Nanobody design review for a LemA family protein

The target was a LemA family protein from Bacillota, possibly a single domain of it.

Target sequence: MVVMILVAVPWGVHNSLTKLREYAEGSYYYDNTGYAIYDGIDVREATANNLITLARKYTDVNTNLVGLIDELDYNVRLSQNSYGNFEEEAQVNQAMGDAAQALYEELKKTELEETDQKYPDQLIAQMESEQDKINRSSYNDDAREFNARLEKFPVNLLRGLAGVSPLATFDYE

Starting nanobody, numbered sequentially along the chain: QVQLQESGGGLVQPGGSLRLSCAASGTISSLSHMGWYRQAPGKERELVASILKSGLTKYAESVEGRFTISRDNVKNTLYLQMNSLKPEDTAMYYCRDYDTRSWGQGTQVTVSS

Folding the sequences together gives this model.
Amino acid sequence: MVVMILVAVPWGVHNSLTKLREYAEGSYYYDNTGYAIYDGIDVREATANNLITLARKYTDVNTNLVGLIDELDYNVRLSQNSYGNFEEEAQVNQAMGDAAQALYEELKKTELEETDQKYPDQLIAQMESEQDKINRSSYNDDAREFNARLEKFPVNLLRGLAGVSPLATFDYE
Amino acid sequence: QVQLQESGGGLVQPGGSLRLSCAASGTISSLSHMGWYRQAPGKERELVASILKSGLTKYAESVEGRFTISRDNVKNTLYLQMNSLKPEDTAMYYCRDYDTRSWGQGTQVTVSS
């Protein structure tokens, strides 16, 4: 009886926590308003690529762009390869935003062709607007609610035995 | 890597039913999170329904109770059963495999009298 309790209880806790975690994870793909952070990150990646394409036209005019392009391109590729790991995906999404901001600021110092002058502001605003949608997604609240449940007694004593980890959030300032 | 092919679209009267299929081929390693999207002319593509590896389903409010997402793991096929169709359901319907970020080519659904 004691051996069955010591095995069955952690296994039962693992199954219950896994289901709760998966419910919260579902909001990443479809939240309470129909928005998906999954889709939002796709939009930010595409927008960052457009900013890279623009900036590459001017590397002969301003060589300071080269390193900033490489940094943003690296983070876009890393974002594309981070699917399945929310903690990594969230960290890279923030790093991608930071790299895009840095490239944008250097583009603002660059003499652009008349037809291109509007695009840096439009592209960075599009990335920021999409991050605002990500920040407002109910996924972030659902993840925090699940994580708070992991910290409550007696679950907090059993979670190491149950093998369930917290969920990353995607909101940031 | 994964190829997705939708079928089953067509013209249907209001109140009618259609069943969409999405056959997955290529390198299939395991069950994936999958979803159905739709795009009406002049509108953004929107999520209609999703299904997780566990079988947990979620639906847009506008289709809940009328549409059912399911899949056959043996055939590697995703389904969308659409009942009580309305003119506002008219759109190009796409399936998506979230793990590989793959899209199908789409199948047209037109609901008109």
């Amino acid at each position: 009886m004691v051996v069955m309790i010591l095995v069955a209880v952690p296994w039962g806790v693992h199954n219950s926590l896994t289901k709760l975690r998966e419910y919260a994870e579902g909001s990443y793909y479809y939240d309470n308003t129909g928005y998906a952070i999954y889709d939002g990150i796709d939009v930010r990646e595409a927008t960052a690529n457009n900013l890279i394409t623009l900036a590459r036209k001017y590397t002969d005019v301003n060589t300071n762009l080269v390193g900033l392009i490489d940094e943003l391109d690296y983070n876009v590729r890393l974002s594309q390869n981070s699917y399945g790991n929310f903690e990594e995906e969230a960290q890279v999404n923030q790093a991608m935003g930071d790299a895009a901001q840095a490239l944008y600021e250097e583009l603002k110092k660059t003499e652009l062709e008349e037809t291109d002058q509007k695009y840096p502001d439009q592209l960075i605003a599009q990335m920021e607007s999409e991050q605002d949608k990500i920040n407002r997604s109910s996924y972030n609240d659902d993840a925090r609610e699940f994580n708070a449940r992991l910290e409550k007694f007696p679950v907090n004593l059993l979670r190491g035995l149950a093998g369930v980890s917290p969920l990353a959030t995607f909101d940031y300032e | 890597q994964v190829q997705l092919q939708e079928s089953g679209g067509g013209l249907v009267q209001p109140g009618g039913s259609l069943r969409l299929s999405c056959a997955a081929s290529g390198t299939i390693s395991s069950l994936s999170h999958m979803g159905w999207y739709r795009q009406a002319p002049g509108k953004e593509r929107e999520l209609v329904a999703s299904i997780l590896k566990s079988g947990l389903t979620k639906y847009a409010e506008s289709v809940e109770g009328r549409f059912t997402i399911s899949r056959d793991n043996v055939k590697n096929t995703l389904y969308l059963q659409m009942n009580s169709l309305k003119p506002e359901d008219t759109a190009m319907y796409y399936c998506r495999d979230y793990d590989t970020r793959s899209w199908g080519q789409g199948t047209q659904v037109t609901v008109s009298s």

All structures and binding effects described here were predicted by computation, and none was measured.

The first variant swapped L to A at position 56 in CDR2 and Y to N at position 98 in CDR3. L56 had grazed target E22 and Y23, while Y98 lay against target Y29 and Y38 and made a backbone hydrogen bond to Y38. On a quick pass, the pair was predicted to hurt binding. The variant could not be placed reliably on the target. Both swaps removed nonpolar surface, and either could have been responsible.

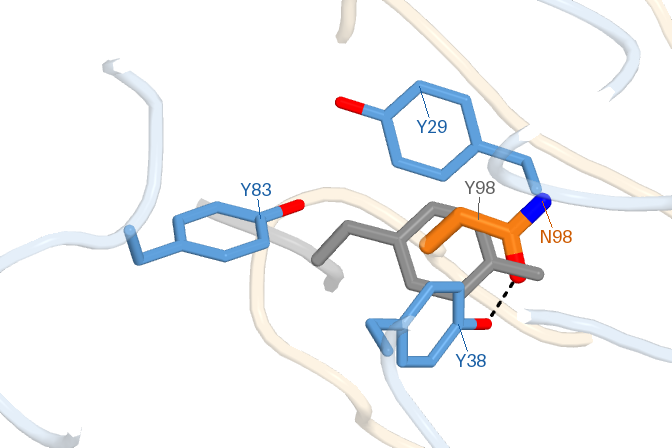
Y to N at position 98 near target Y29, Y38 and Y83, with the old side chain gray, the new one orange and target residues blue. Only one of the repeated predictions is pictured each time, with dashes for its possible hydrogen bonds; the text follows the consensus of the predictions, so the two can differ.

Two CDR2 swaps followed, again on the starting design: L to N at position 52 and Y to F at position 59. L52 had rested on target G26 and Y29, and Y59 had a backbone hydrogen bond to target Y30. When binding was evaluated, the prediction was weaker. No dependable binding mode emerged. A polar amide may have suited Y29 less well than leucine, but the swaps were not separated.

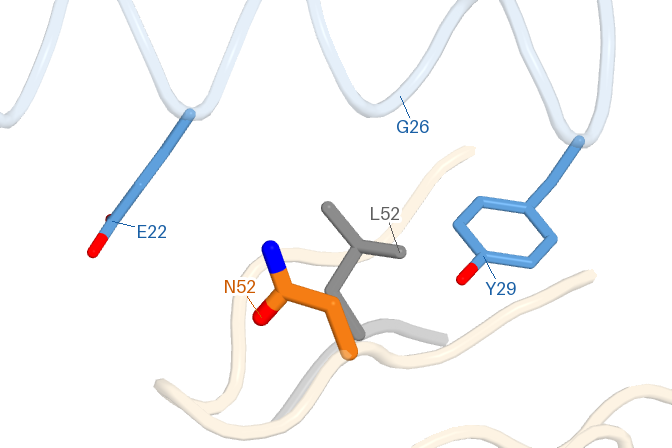
L to N at position 52, with target E22, G26 and Y29.

Next came H to D at position 33 in CDR1 with D to S at position 99 in CDR3. H33 had touched target Y29, and D99 had leaned on and hydrogen-bonded to target Y83. With these introduced, predicted affinity rose sharply, and this became the best design so far. D33 now held Y83 through packing and a hydrogen bond, while S99 and binder Y98 also touched it. The backbone hydrogen bond to target Y30 passed from binder A60 to E61, and binder R101 lost its salt bridge to target D42. Position 33 may have been a better place for an acid to meet the tyrosine, though the gain belonged to the pair.

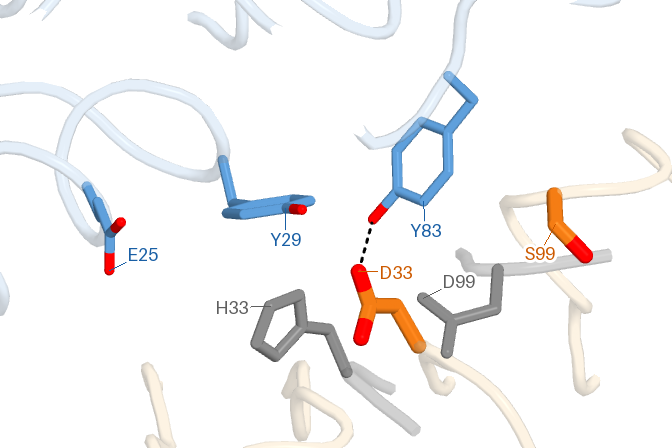
H to D at position 33 and D to S at position 99, with target E25, Y29 and Y83.

On that new background, a variant combined Y to F at position 98 with R to L at position 101, both in CDR3. Y98 had contacted target Y29, Y38 and Y83. R101 had hydrogen-bonded to target Y38, formed a salt bridge with E45 and touched Q80. A first look suggested a large loss of predicted binding. The model found no convincing complex. Leucine could not reproduce arginine's polar bonds, but the missing tyrosine hydroxyl could also have mattered.

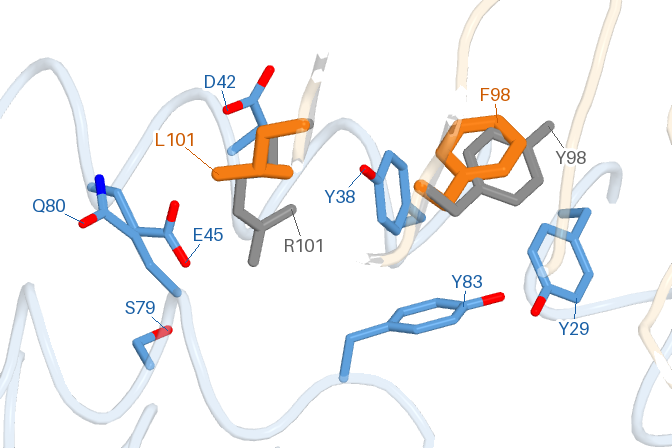
R to L at position 101 and Y to F at position 98, laid onto the earlier pose near target Y29, Y38, E45 and Y83.

Y to T at position 98 was tried alone, replacing the ring that sat among target Y29, Y38 and Y83. Evaluation showed much poorer computed binding. The binder's placement became uncertain. Threonine was probably too short to span those tyrosines.

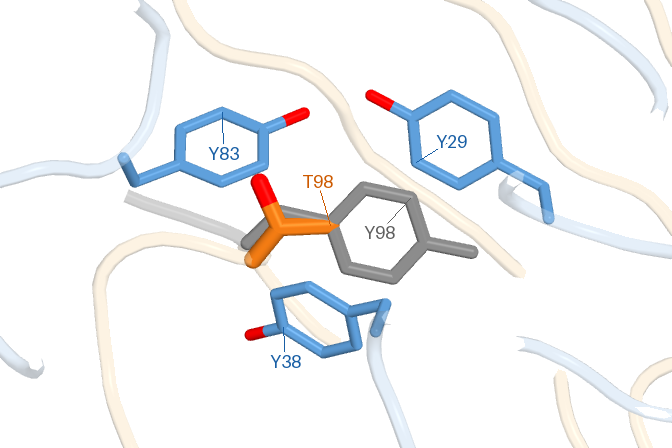
Y to T at position 98, laid onto the earlier pose beside target Y29, Y38 and Y83.

R to G at position 101 removed the side chain that had reached target Y38, E45 and Q80. With glycine in place, modelled affinity fell steeply. G101 only brushed Y38, and the salt bridge and hydrogen bond were gone. This acidic part of the target appeared to favor a long, positively charged partner, and glycine may also have loosened the loop.

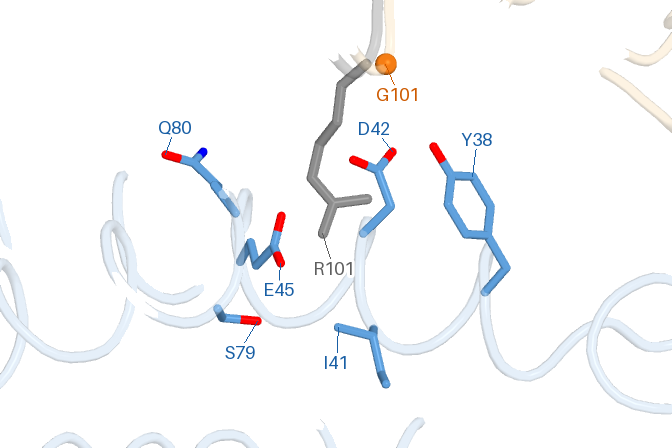
R to G at position 101, with target Y38, D42, E45 and Q80.

Another variant paired D to K at position 33 with L to N at position 52. D33 had been hydrogen-bonded to target Y83, and L52 had rested on target Y29. At first pass, the pair was expected to hurt binding badly. No trustworthy pose was obtained. Lysine reversed the charge and could not accept a hydrogen bond, while asparagine made position 52 polar. Their separate effects remained unknown.

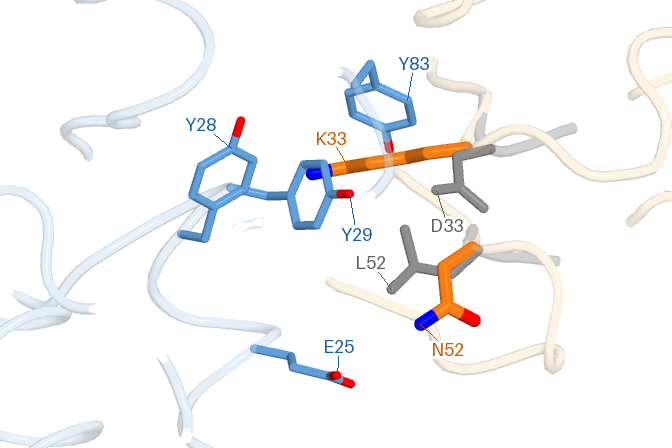
D to K at position 33 and L to N at position 52, laid onto the earlier pose near target Y29 and Y83.

L to A at position 56 was then tested singly, shortening a side chain that lay against target E22. Binding was evaluated and came out weaker in the model. A56 still touched E22, but binder framework residue Y37 lost its hydrogen bond to target D39, while binder R101 regained the salt bridge to D42. Leucine's bulk may have helped to seat the binder.

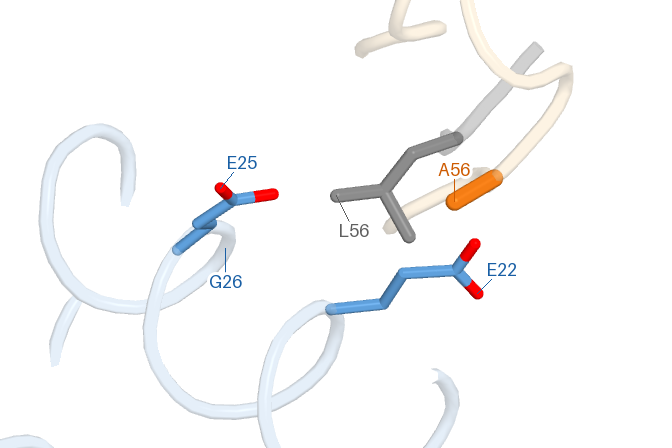
L to A at position 56, with target E22, E25 and G26.

L to K at position 56 put a positive charge where leucine had met target E22. With this swap, predicted affinity dropped a long way. There was no reliable complex in which to look for a salt bridge. The nearby acid was evidently not enough to favor lysine, perhaps because the useful contact was with the glutamate's nonpolar stem.

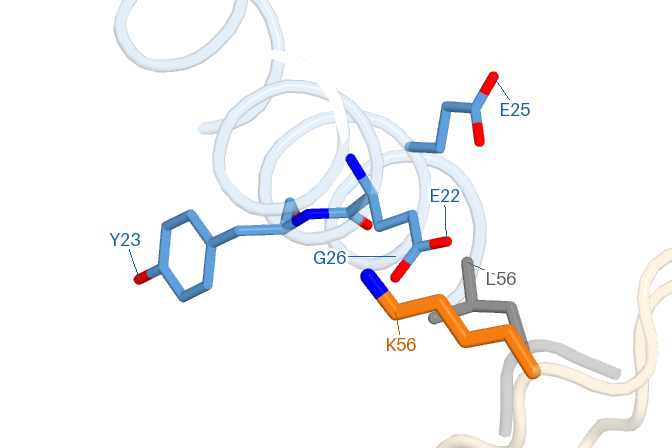
L to K at position 56, laid onto the earlier pose near target E22, Y23, E25 and G26.

D to S at position 33 came together with S to G at position 99. Both old residues had touched target Y83, and D33 had hydrogen-bonded to it. A quick assessment predicted far weaker binding. S33 only skimmed target Y29 and Y83, and G99 hardly reached Y83. Binder Y37 lost its bond to target D39, although binder L52 picked up target E25 and binder R101 paired with D42. The smaller residues probably left Y83 poorly held.

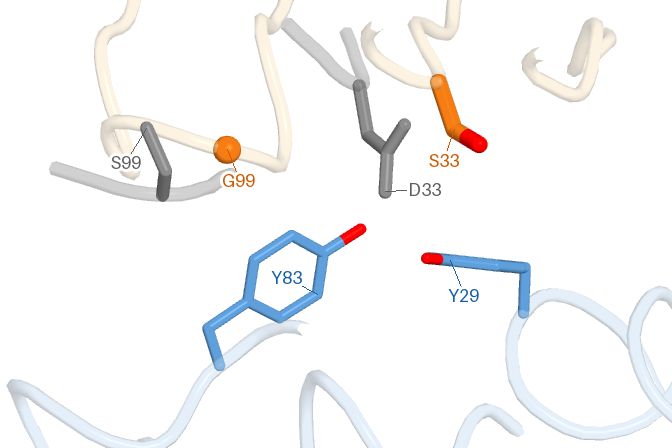
D to S at position 33 and S to G at position 99, with target Y29 and Y83.

The next variant joined L to V at position 56 with S to D at position 99. L56 had contacted target E22, and S99 target Y83. On evaluation, the pair lowered predicted binding. V56 and D99 kept those same partners, so the contacts did not explain the decline.

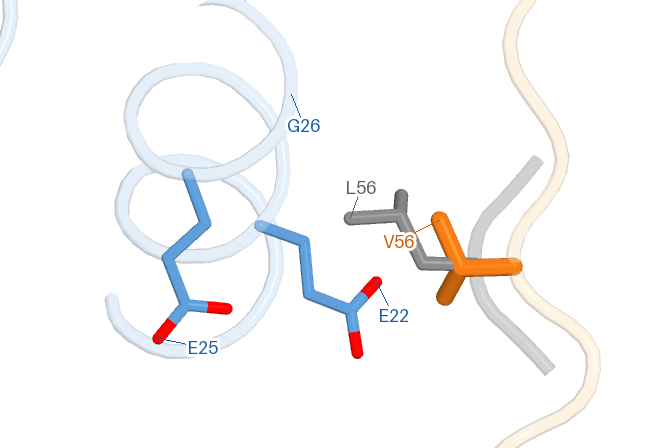
L to V at position 56, with target E22, E25 and G26.

Y to F at position 98, now alone, removed just the hydroxyl from the ring between target Y29, Y38 and Y83. With phenylalanine introduced, computed affinity fell. F98 retained the ring contacts and the backbone hydrogen bond to Y38. The hydroxyl therefore seemed to contribute something the contacts did not reveal. The loss was milder than when R101 had also been replaced.

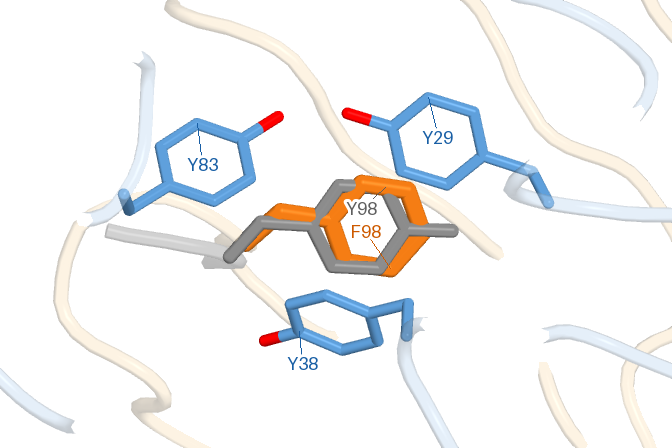
Y to F at position 98, with target Y29, Y38 and Y83.

K to I at position 58 changed a CDR2 residue that had lain across target G26 and Y30. A quick pass predicted a large gain in binding, making this the best design so far and the basis for subsequent swaps. I58 kept both contacts and added target Y29. Binder R101 now also rested against target Y38, while S99 eased away from Y83. A branched hydrophobic side chain probably fitted this glycine and tyrosine surface better than a flexible, charged one.

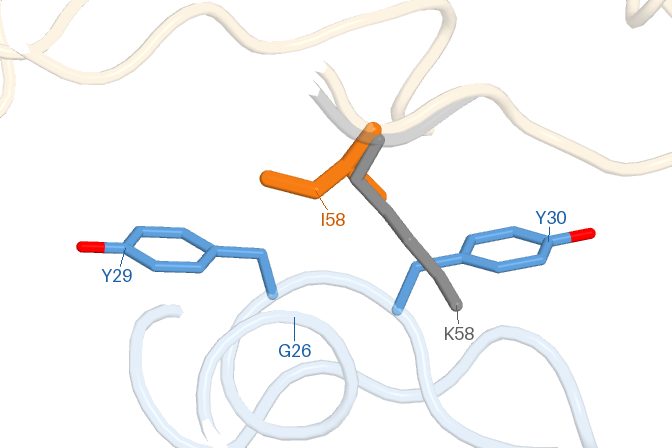
K to I at position 58, with target G26, Y29 and Y30.

R to N at position 96 altered a CDR3 residue that had leaned on target Y38 and formed salt bridges with D39 and D42. Binding was evaluated, and the model found it weakened. N96 lost the salt bridges and scarcely reached Y38. Binder R101 picked up D42 but lost a hydrogen bond to the backbone of target S79, and binder Y37 lost its bond to D39. Asparagine likely lacked both the length and the charge for these acids.

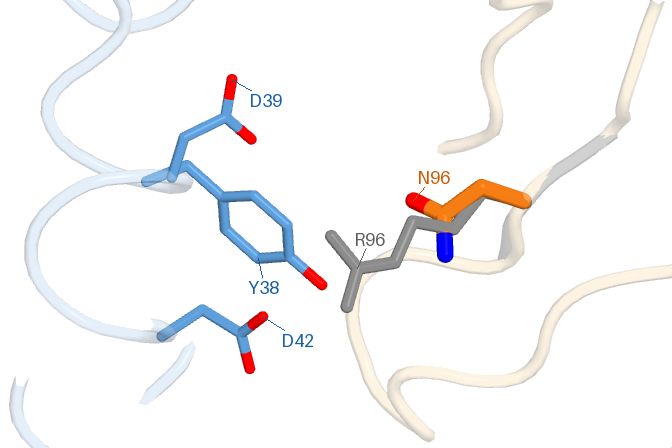
R to N at position 96, with target Y38, D39 and D42.

Y to R at position 98 exchanged the ring contacting target Y29, Y38 and Y83 for a long cationic side chain. With arginine there, expected affinity fell heavily. The complex could not be modelled with confidence. Arginine can stack against aromatic rings, but this site seemed to need tyrosine's particular shape and chemistry.

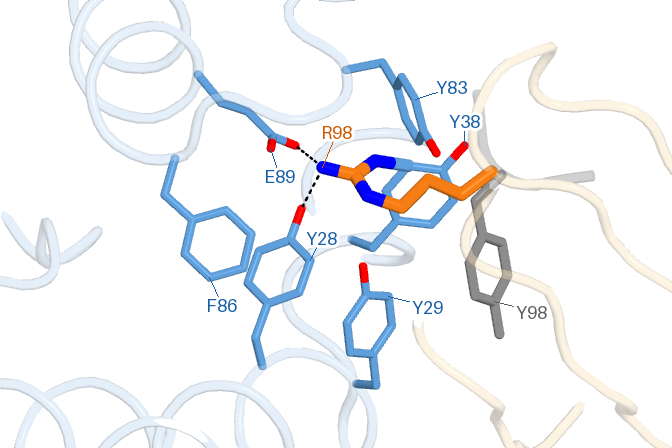
Y to R at position 98, with nearby target residues including Y29, Y38, Y83 and E89.

S to D at position 99 restored the starting residue where serine now only grazed target Q80 and Y83. On a quick pass, predicted binding was about the same, and S99 was kept. D99 settled against Y83, and binder R101 against Q80. This tolerance suggested that the earlier paired results owed more to D33 for the gain and V56 for the loss, although the background had since changed.

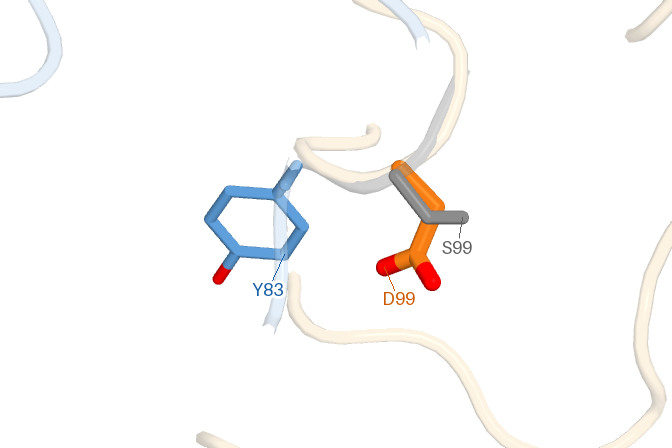
S to D at position 99, with target Y83.

Y to A at position 59 was combined with Y to N at position 98. Y59 had made only glancing contact with target Y30, whereas Y98 had engaged target Y29, Y38 and Y83. Evaluation predicted a severe loss of binding. No credible pose remained. Losing the ring at 98 fitted the other results there, but a contribution from position 59 could not be excluded.

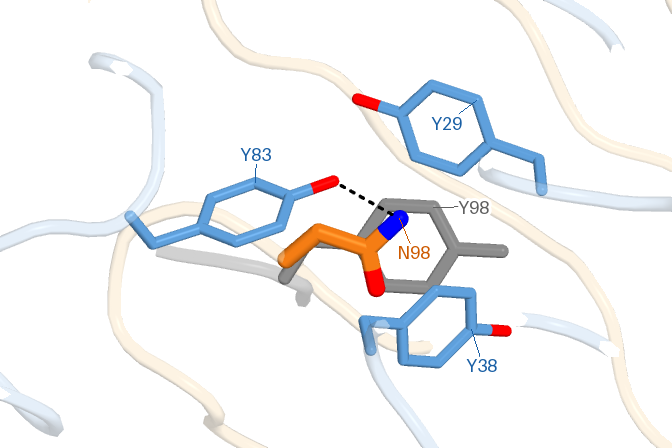
Y to N at position 98, with target Y29, Y38 and Y83.

The best design overall carried H to D at position 33, K to I at position 58 and D to S at position 99. It was predicted to bind far better than the start, with a confidently modelled interface.

Final sequence: QVQLQESGGGLVQPGGSLRLSCAASGTISSLSDMGWYRQAPGKERELVASILKSGLTIYAESVEGRFTISRDNVKNTLYLQMNSLKPEDTAMYYCRDYSTRSWGQGTQVTVSS

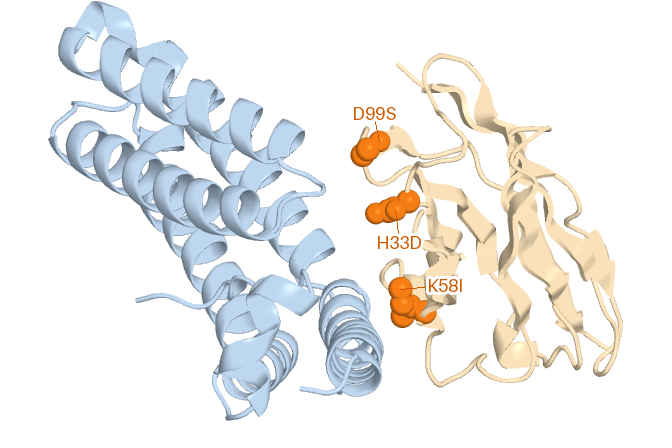
The whole final complex, with the target pale blue, the binder pale orange and side chains differing from the start as orange spheres.

The predictions favored a binder that covered the target's tyrosines and answered its acids with arginine. Binder Y98 was central, touching target Y29, Y38 and Y83, and even phenylalanine fell short there. Binder R96 paired with target D39 and D42, and R101 with E45. Binder D33 hydrogen-bonded to target Y83, although it was only ever changed alongside another residue, while position 99 accepted serine or aspartate.

In CDR2, the predictions favored hydrophobic side chains: isoleucine at 58 over target G26, Y29 and Y30, and leucine at 56 against target E22. Leucine at 52 also looked worth keeping, on evidence from paired swaps alone. Binder framework residues L47, A60 and E61 met target Y30, and Y37 bonded to target D39, but none of these was varied. The predictions argued against replacing Y98, shortening either arginine, shrinking L56, or placing lysine at 56 or 58.